# Fitting a nanobody to citrate lyase holo-[acyl-carrier protein] synthase

The surface this nanobody covers is an exposed strand and the helices flanking it, on citrate lyase holo-[acyl-carrier protein] synthase from Bacillota. It mixes hydrophobic side chains with polar and charged ones. All structures and outcomes here are computed, and none comes from an experiment.

Target sequence: MQGEQVVLTDMLQCRERRAQIQDTFIEQYHCPVISFCMNILGPVKTNEQIRTAFDCGKNMLLLKLEQAQADIKNSIEIHEKTGDELLLSIDCPAEKIKDITTEIEETHPIGRLFDMDVIDTDGQKLSRPSYRKCIICGCQAQECARTRKHTVEEMQAKIEEMLKKGDLKC

Starting nanobody: QVQLQESGGGLVQPGGSLRLSCAASGFTLSTYNMSWVRQAPGEGREWVSSILFGGGKAYYADSVKGRFTIARDNVKNTLYLLMDSLKSDDTAVYYCARQDVRKGIDSWGQGTQVTVSS

Modelled complex:
Amino acid sequence: MQGEQVVLTDMLQCRERRAQIQDTFIEQYHCPVISFCMNILGPVKTNEQIRTAFDCGKNMLLLKLEQAQADIKNSIEIHEKTGDELLLSIDCPAEKIKDITTEIEETHPIGRLFDMDVIDTDGQKLSRPSYRKCIICGCQAQECARTRKHTVEEMQAKIEEMLKKGDLKC
Amino acid sequence: QVQLQESGGGLVQPGGSLRLSCAASGFTLSTYNMSWVRQAPGEGREWVSSILFGGGKAYYADSVKGRFTIARDNVKNTLYLLMDSLKSDDTAVYYCARQDVRKGIDSWGQGTQVTVSS
Repeated sequence: MQGEQVVLTDMLQCRERRAQIQDTFIEQYHCPVISFCMNILGPVKTNEQIRTAFDCGKNMLLLKLEQAQADIKNSIEIHEKTGDELLLSIDCPAEKIKDITTEIEETHPIGRLFDMDVIDTDGQKLSRPSYRKCIICGCQAQECARTRKHTVEEMQAKIEEMLKKGDLKC
Repeated sequence: QVQLQESGGGLVQPGGSLRLSCAASGFTLSTYNMSWVRQAPGEGREWVSSILFGGGKAYYADSVKGRFTIARDNVKNTLYLLMDSLKSDDTAVYYCARQDVRKGIDSWGQGTQVTVSS
């Protein structure tokens, strides 16, 4: 995977900034927040291919929100070595937003690479209605990771394959 | 028509300072989120800083936090990046970008070169 590598402290600081933006949006607009980033294994969190795939997910999310007539109050897009991010404040019930994001993650050709969290106005992240499927075997992803069913190399190879498909779809 | 024109780049020694400007026309700068994005040779685009519309809350990449300051002048309709304690890693073309709520980043300037060299 080509790109700049990040370390744990980089990722912790990135997560702190993300939380600050989420809190700011909730305070200003009193609406749920979508927090979209890419689900990429390893120390490289972005490159040209990953950014293209992120843009695919962003465009699909915005399309689905438009079709649902969801009112976007504000948005911020961040691109740095810790990854590509989009945060949205949406005047729409949080559970309806979660249904939209889950549908994208489960049905888009590279949807397994999208991580679209929904934070309600109380600051709590909504749970998925079903578990996320493993990109290799289709079993529960958290169980595959916990039991180390697939090697890091196998998972990275699958991610790279999916990123090539994303280029064609966008 | 929307235009963004960057200026203020140049050659500077390590530890030096620069002020970048982005003159905006065709829209009111304070009603959009505005960003600085940089691109080093052979690298992808790296987000540097953003300032939100309204109250003007500012956010920074960790690599520039404490050294760079984003600011806007609503009278002049101009965005600034105040860069202090410059390092060789800060060498890049710096772009000003406007963010539309629905379209994301929808406008870019042509960029201004910043070179930090001893």

Numbering runs sequentially along each chain and follows no antibody scheme. At the start, binder Asn33, Phe53 and Val101, one from each CDR loop, gather around target Asn74 on the strand. Binder Leu52 and Tyr59 rest against a helix, at target Phe25 and Ile21 respectively. Each trial mutates the baseline, the best binder so far, and is judged against it.

## Trial 1

Q: What does Phe53Thr/Arg102Trp do in CDR2 and CDR3?

A: It is predicted to be severely damaging, and the baseline stays. Binder Phe53 lies against target Asn74, while binder Arg102 touches target Ile72 and hydrogen-bonds to the backbone of target Ala70. The variant cannot be placed reliably, and the two mutations' effects cannot be separated.

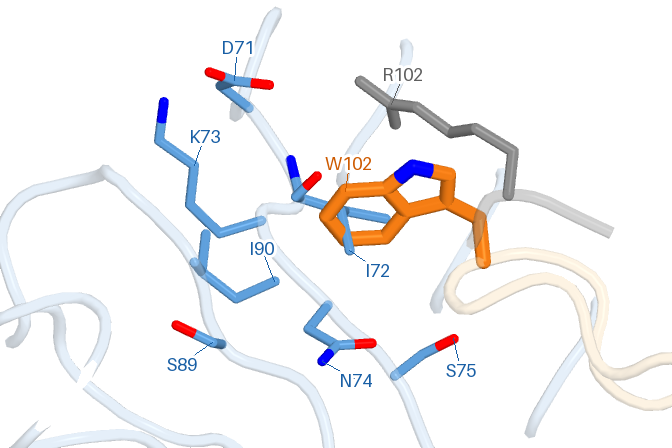
Arg102Trp laid onto the earlier pose near target Asp71, Ile72 and Lys73, with the old side chain gray, the new one orange and target residues blue. Throughout, dashed lines are the polar contacts of just the one model drawn; the discussion ignores those that don't recur across predictions.

## Trial 2

Q: How does Ser50Gly/Ile105Thr, which trims both loops, fare?

A: It underperforms badly in silico, with no dependable pose. In the baseline, binder Ser50 only grazes target Ile76, and binder Ile105 grazes target Glu77. Such light contacts do not explain the loss; these residues may support the loops' shapes.

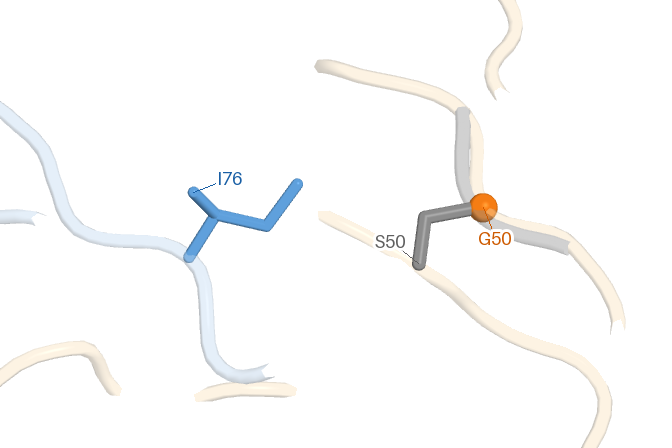
Ser50Gly overlaid on the earlier pose beside target Ile76.

## Trial 3

Q: What follows from Gly55Thr/Lys57Ser in CDR2?

A: The pair is predicted to be advantageous and enters the baseline. Neither old residue has a steady contact, whereas binder Thr55 brushes target Gln28 and binder Ser57 brushes target Thr24. Small hydroxyl side chains plausibly suit this polar stretch of helix.

Elsewhere, binder Asp62 trades contact with target Gln13 for a salt bridge to target Arg17, and binder Arg45 leaves the like-charged target Arg51. Binder Tyr59 loses its hydrogen bond to target Thr24.

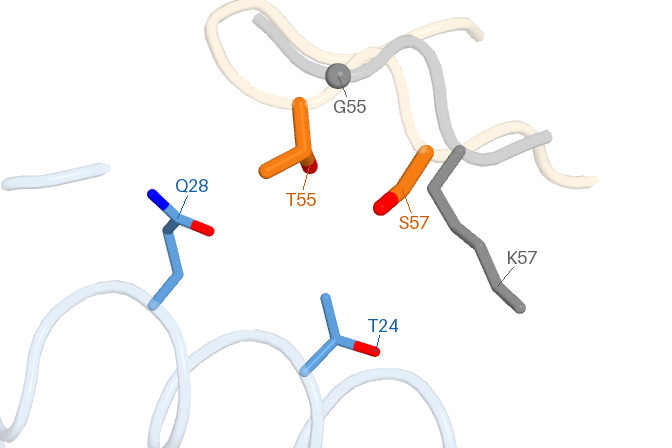
Gly55Thr/Lys57Ser with target Thr24 and Gln28.

## Trial 4

Q: How does CDR3 respond to Val101Asn/Arg102His?

A: The variant is a far poorer predicted binder, and its placement is uncertain. Binder Val101 normally nestles against target Ile72 and Asn74, and binder Arg102 also covers that isoleucine. The polar replacements may cover it less well.

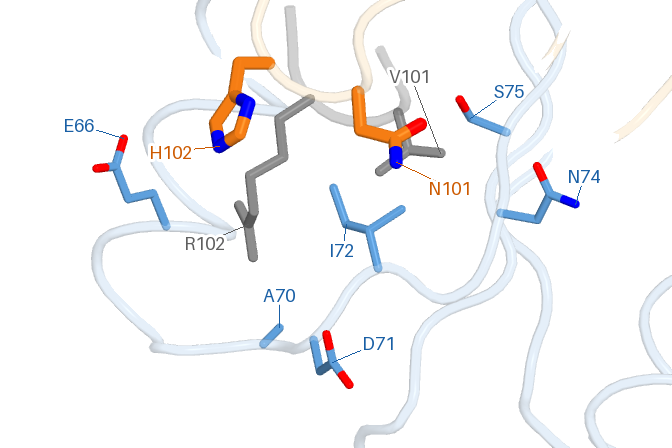
Val101Asn/Arg102His superposed on the earlier pose near target Ala70, Ile72 and Asn74.

## Trial 5

Q: What happens with the larger side chains of Tyr59Trp/Val101Tyr?

A: The design is predicted to bind more weakly, in a different pose. Binder position 59 leaves target Ile21 and Ile76 for target Glu103, Glu106 and Thr107. Binder position 101 leaves the strand for target Glu95, Lys98, Asp99 and Leu126, with hydrogen bonds to target Asp99 and Ser127. The added bulk may not fit the original site.

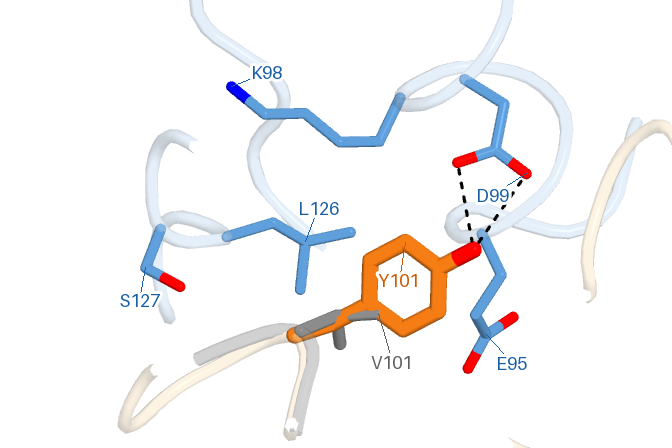
Val101Tyr near target Glu95, Lys98, Asp99 and Leu126, with the old binder laid onto the variant's pose.

## Trial 6

Q: Where does Phe53Ser/Ser57Lys leave CDR2?

A: It is predicted to be highly damaging, and no reliable complex emerges. The mutations remove the ring on target Asn74 and the serine beside target Thr24. Since the starting binder docks with Lys57, losing the ring is the likelier cause.

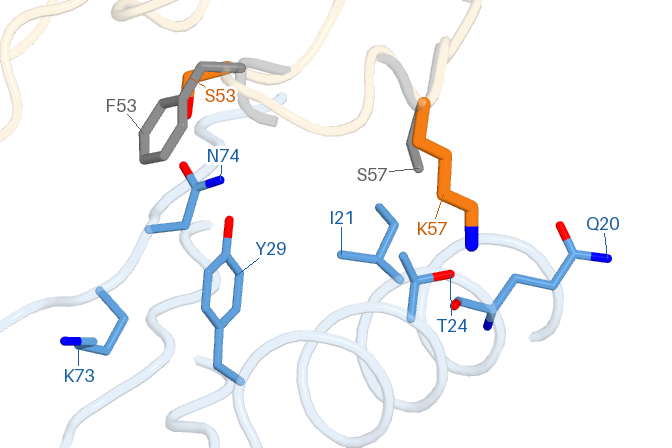
Phe53Ser/Ser57Lys overlaid on the earlier pose near target Thr24, Tyr29 and Asn74.

## Trial 7

Q: What is the effect of Tyr59Ser/Arg102Met?

A: Predicted binding is much weaker, with no trustworthy pose. Binder Tyr59 spans target Ile21 and Ile76, which serine is probably too short to do. Methionine's side chain also cannot replace arginine's hydrogen bond to target Ala70.

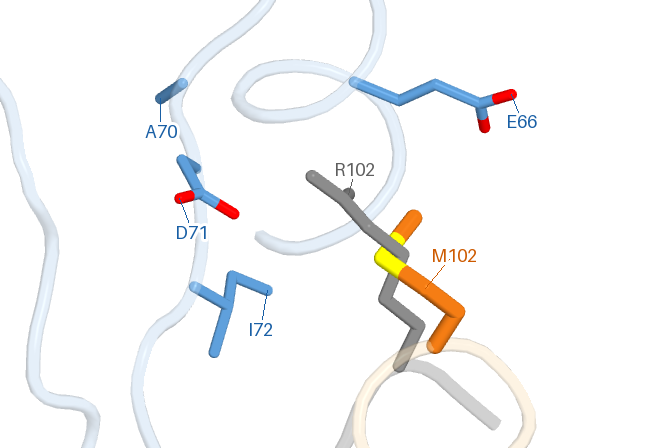
Arg102Met set on the earlier pose beside target Glu66, Ala70 and Ile72.

## Trial 8

Q: How does Thr55Asp/Arg102Tyr compare with the baseline?

A: It underperforms by a wide margin in silico. Binder Tyr102 still touches target Ile72, but hydrogen-bonds to target Asp71 in place of Ala70. Binder Asp55 grazes target Gln28 as threonine does, and the salt bridge from binder Asp62 to target Arg17 disappears. That loss or the added negative charge may contribute.

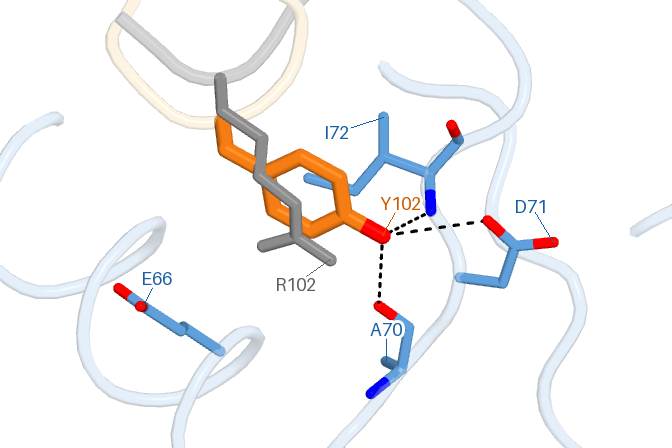
Arg102Tyr with target Ala70, Asp71 and Ile72.

## Trial 9

Q: What about Phe53Leu/Thr55Asp, both in CDR2?

A: This is a poorer predicted binder. Binder Leu53 keeps contact with target Asn74, and binder Asp55 settles against target Gln28. Binder Tyr59 regains its bond to target Thr24 but leaves target Ile76, and the salt bridge to target Arg17 again breaks. Closer contact at one spot seems to cost contacts elsewhere.

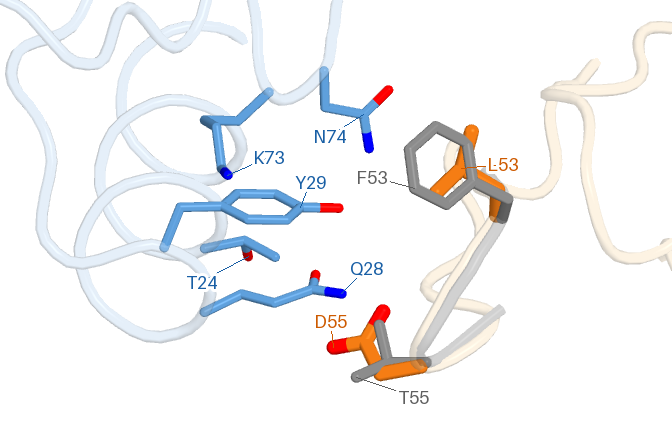
Phe53Leu/Thr55Asp with target Gln28, Tyr29 and Asn74.

## Trial 10

Q: What does Arg102Asn do alone?

A: It is predicted to be damaging. The shorter side chain loses the bond to target Ala70 and only skims target Leu62 and Ile72. Although binder Tyr59 recovers its bond to target Thr24, reach at this CDR3 position appears to matter more.

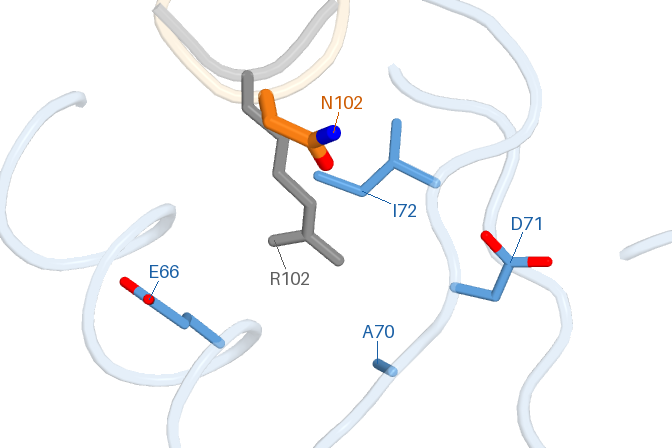
Arg102Asn with target Glu66, Ala70 and Ile72.

## Trial 11

Q: How does Thr55Ser/Arg102Trp fare?

A: It is predicted to bind more tightly and becomes the baseline. Binder Ser55 keeps a light touch on target Gln28. Binder Trp102 gives up the bond to target Ala70 but spreads across target Leu62, Leu65, Glu66 and Ile72.

A broad ring on this mostly hydrophobic patch is the likely benefit, though the mutations are not tested separately. The same tryptophan appears in trial 1, suggesting that the loss there reflects Phe53Thr or the earlier CDR2 sequence.

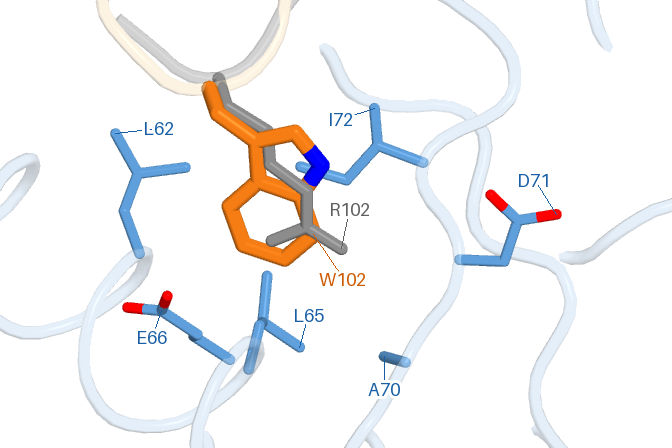
Arg102Trp with target Leu62, Leu65, Glu66 and Ile72.

## Trial 12

Q: What does Ser50Trp do at the base of CDR2?

A: It is predicted to be very damaging, leaving no credible pose. Serine already grazes target Ile76, so tryptophan probably lacks room.

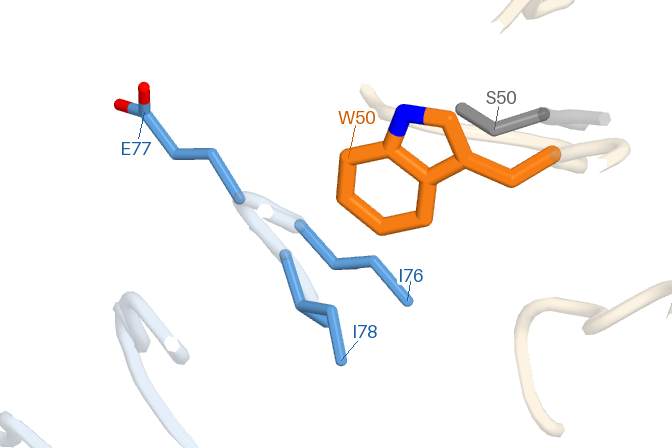
Ser50Trp with target Ile76, Glu77 and Ile78.

## Trial 13

Q: What comes of removing polar groups with Asn33Leu/Tyr59Phe?

A: The variant is predicted to bind far more weakly and cannot be positioned with confidence. Binder Asn33 in CDR1 hydrogen-bonds to target Asn74 and the backbone of target Ser75, which leucine's side chain cannot do. Phenylalanine retains a ring for target Ile21 and Ile76, so Asn33Leu is the stronger suspect.

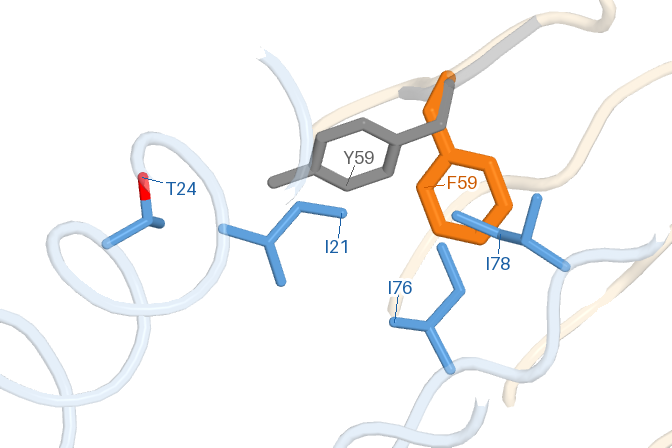
Tyr59Phe superposed on the earlier pose near target Ile21, Thr24 and Ile76.

## Trial 14

Q: What does shortening a CDR3 amide with Gln99Asn do?

A: It outperforms the baseline in silico and is carried forward. Binder Gln99 touches target Ile76 in the starting design, but by now has no steady contact, and neither does asparagine. The contacts do not explain the gain.

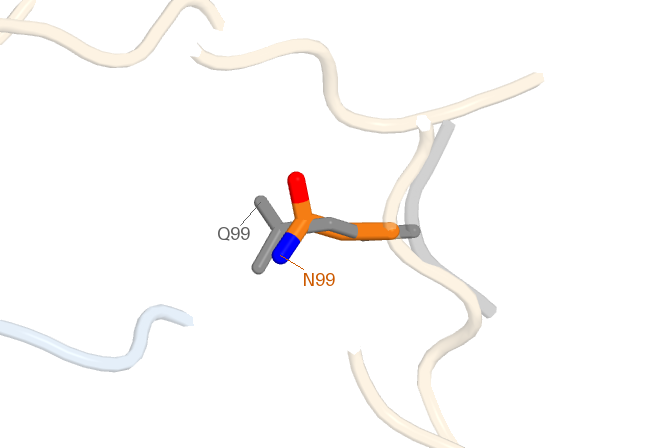
Gln99Asn in the binder, with no target residue close enough to draw.

## Trial 15

Q: How does the hydrophobic exchange Leu52Phe/Phe53Met turn out?

A: It gives a much poorer predicted binder. Binder position 52 still meets target Phe25 and Ile76, and position 53 still meets target Asn74. However, binder Tyr59 loses its packing against target Ile76, as does binder Val101 against target Ser75. The new shapes may disturb the surrounding fit.

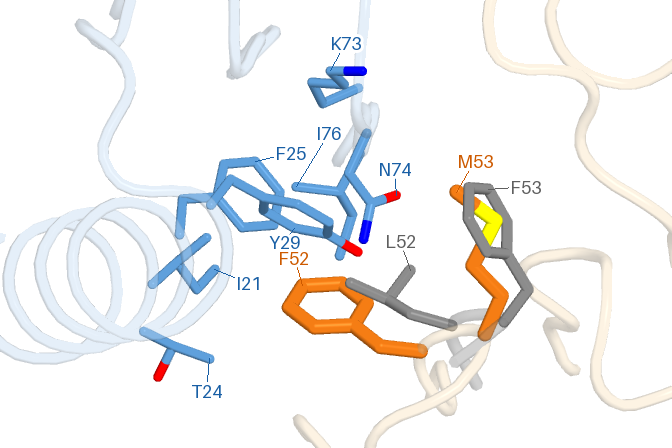
Leu52Phe/Phe53Met with target Phe25, Asn74 and Ile76.

## Trial 16

Q: What does Ser57Thr/Tyr59Met do in CDR2?

A: It underperforms heavily in silico, without a reliable pose. Threonine adds a branch near target Thr24, and flexible methionine replaces the ring over target Ile21 and Ile76. Either could spoil the fit.

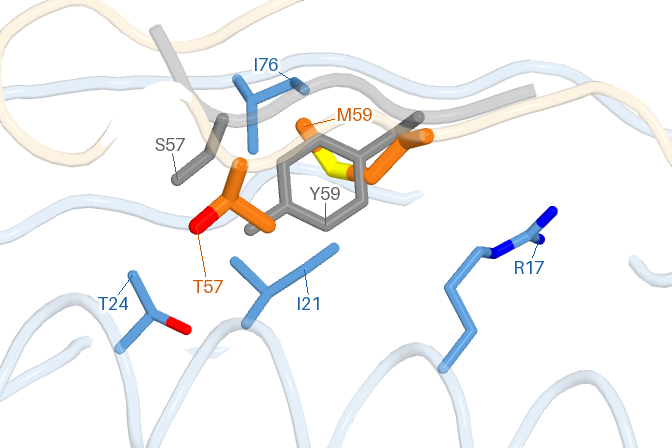
Ser57Thr/Tyr59Met overlaid on the earlier pose near target Ile21, Thr24 and Ile76.

## What this target wants from a binder

The best design comes from trial 14. It carries Gly55Ser/Lys57Ser/Gln99Asn/Arg102Trp and is a far better predicted binder than the start, with a confidently modelled interface.

Final nanobody: QVQLQESGGGLVQPGGSLRLSCAASGFTLSTYNMSWVRQAPGEGREWVSSILFGSGSAYYADSVKGRFTIARDNVKNTLYLLMDSLKSDDTAVYYCARNDVWKGIDSWGQGTQVTVSS

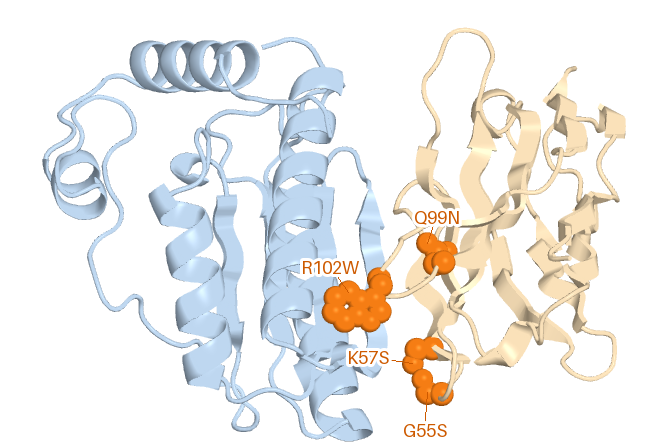
The final complex, with the target pale blue, the binder pale orange and side chains that differ from the start as orange spheres.

Along the target's strand, the predictions favor a hydrogen-bonding amide at binder position 33, phenylalanine at 53 and compact valine at 101. On one flank, they favor binder Leu52 and Tyr59 over the hydrophobic target Ile21, Phe25 and Ile76. On the other, they favor binder Trp102 across target Leu62, Leu65 and Ile72. The binder's framework adds contacts that no mutation tests directly: Trp47 with target Ile78 and Glu80, Tyr60 with target Arg17, and Asp62 with target Glu80.

In the binder's supporting positions, the predictions favor serine at 50, small neutral polar residues at 55 and 57, and asparagine at 99. They disfavor tryptophan at 50 and asparagine at 102. Less certainly, because the evidence comes from paired mutations, they also disfavor aspartate at 55, extra bulk at 52 or 101, and replacing Phe53 or Tyr59.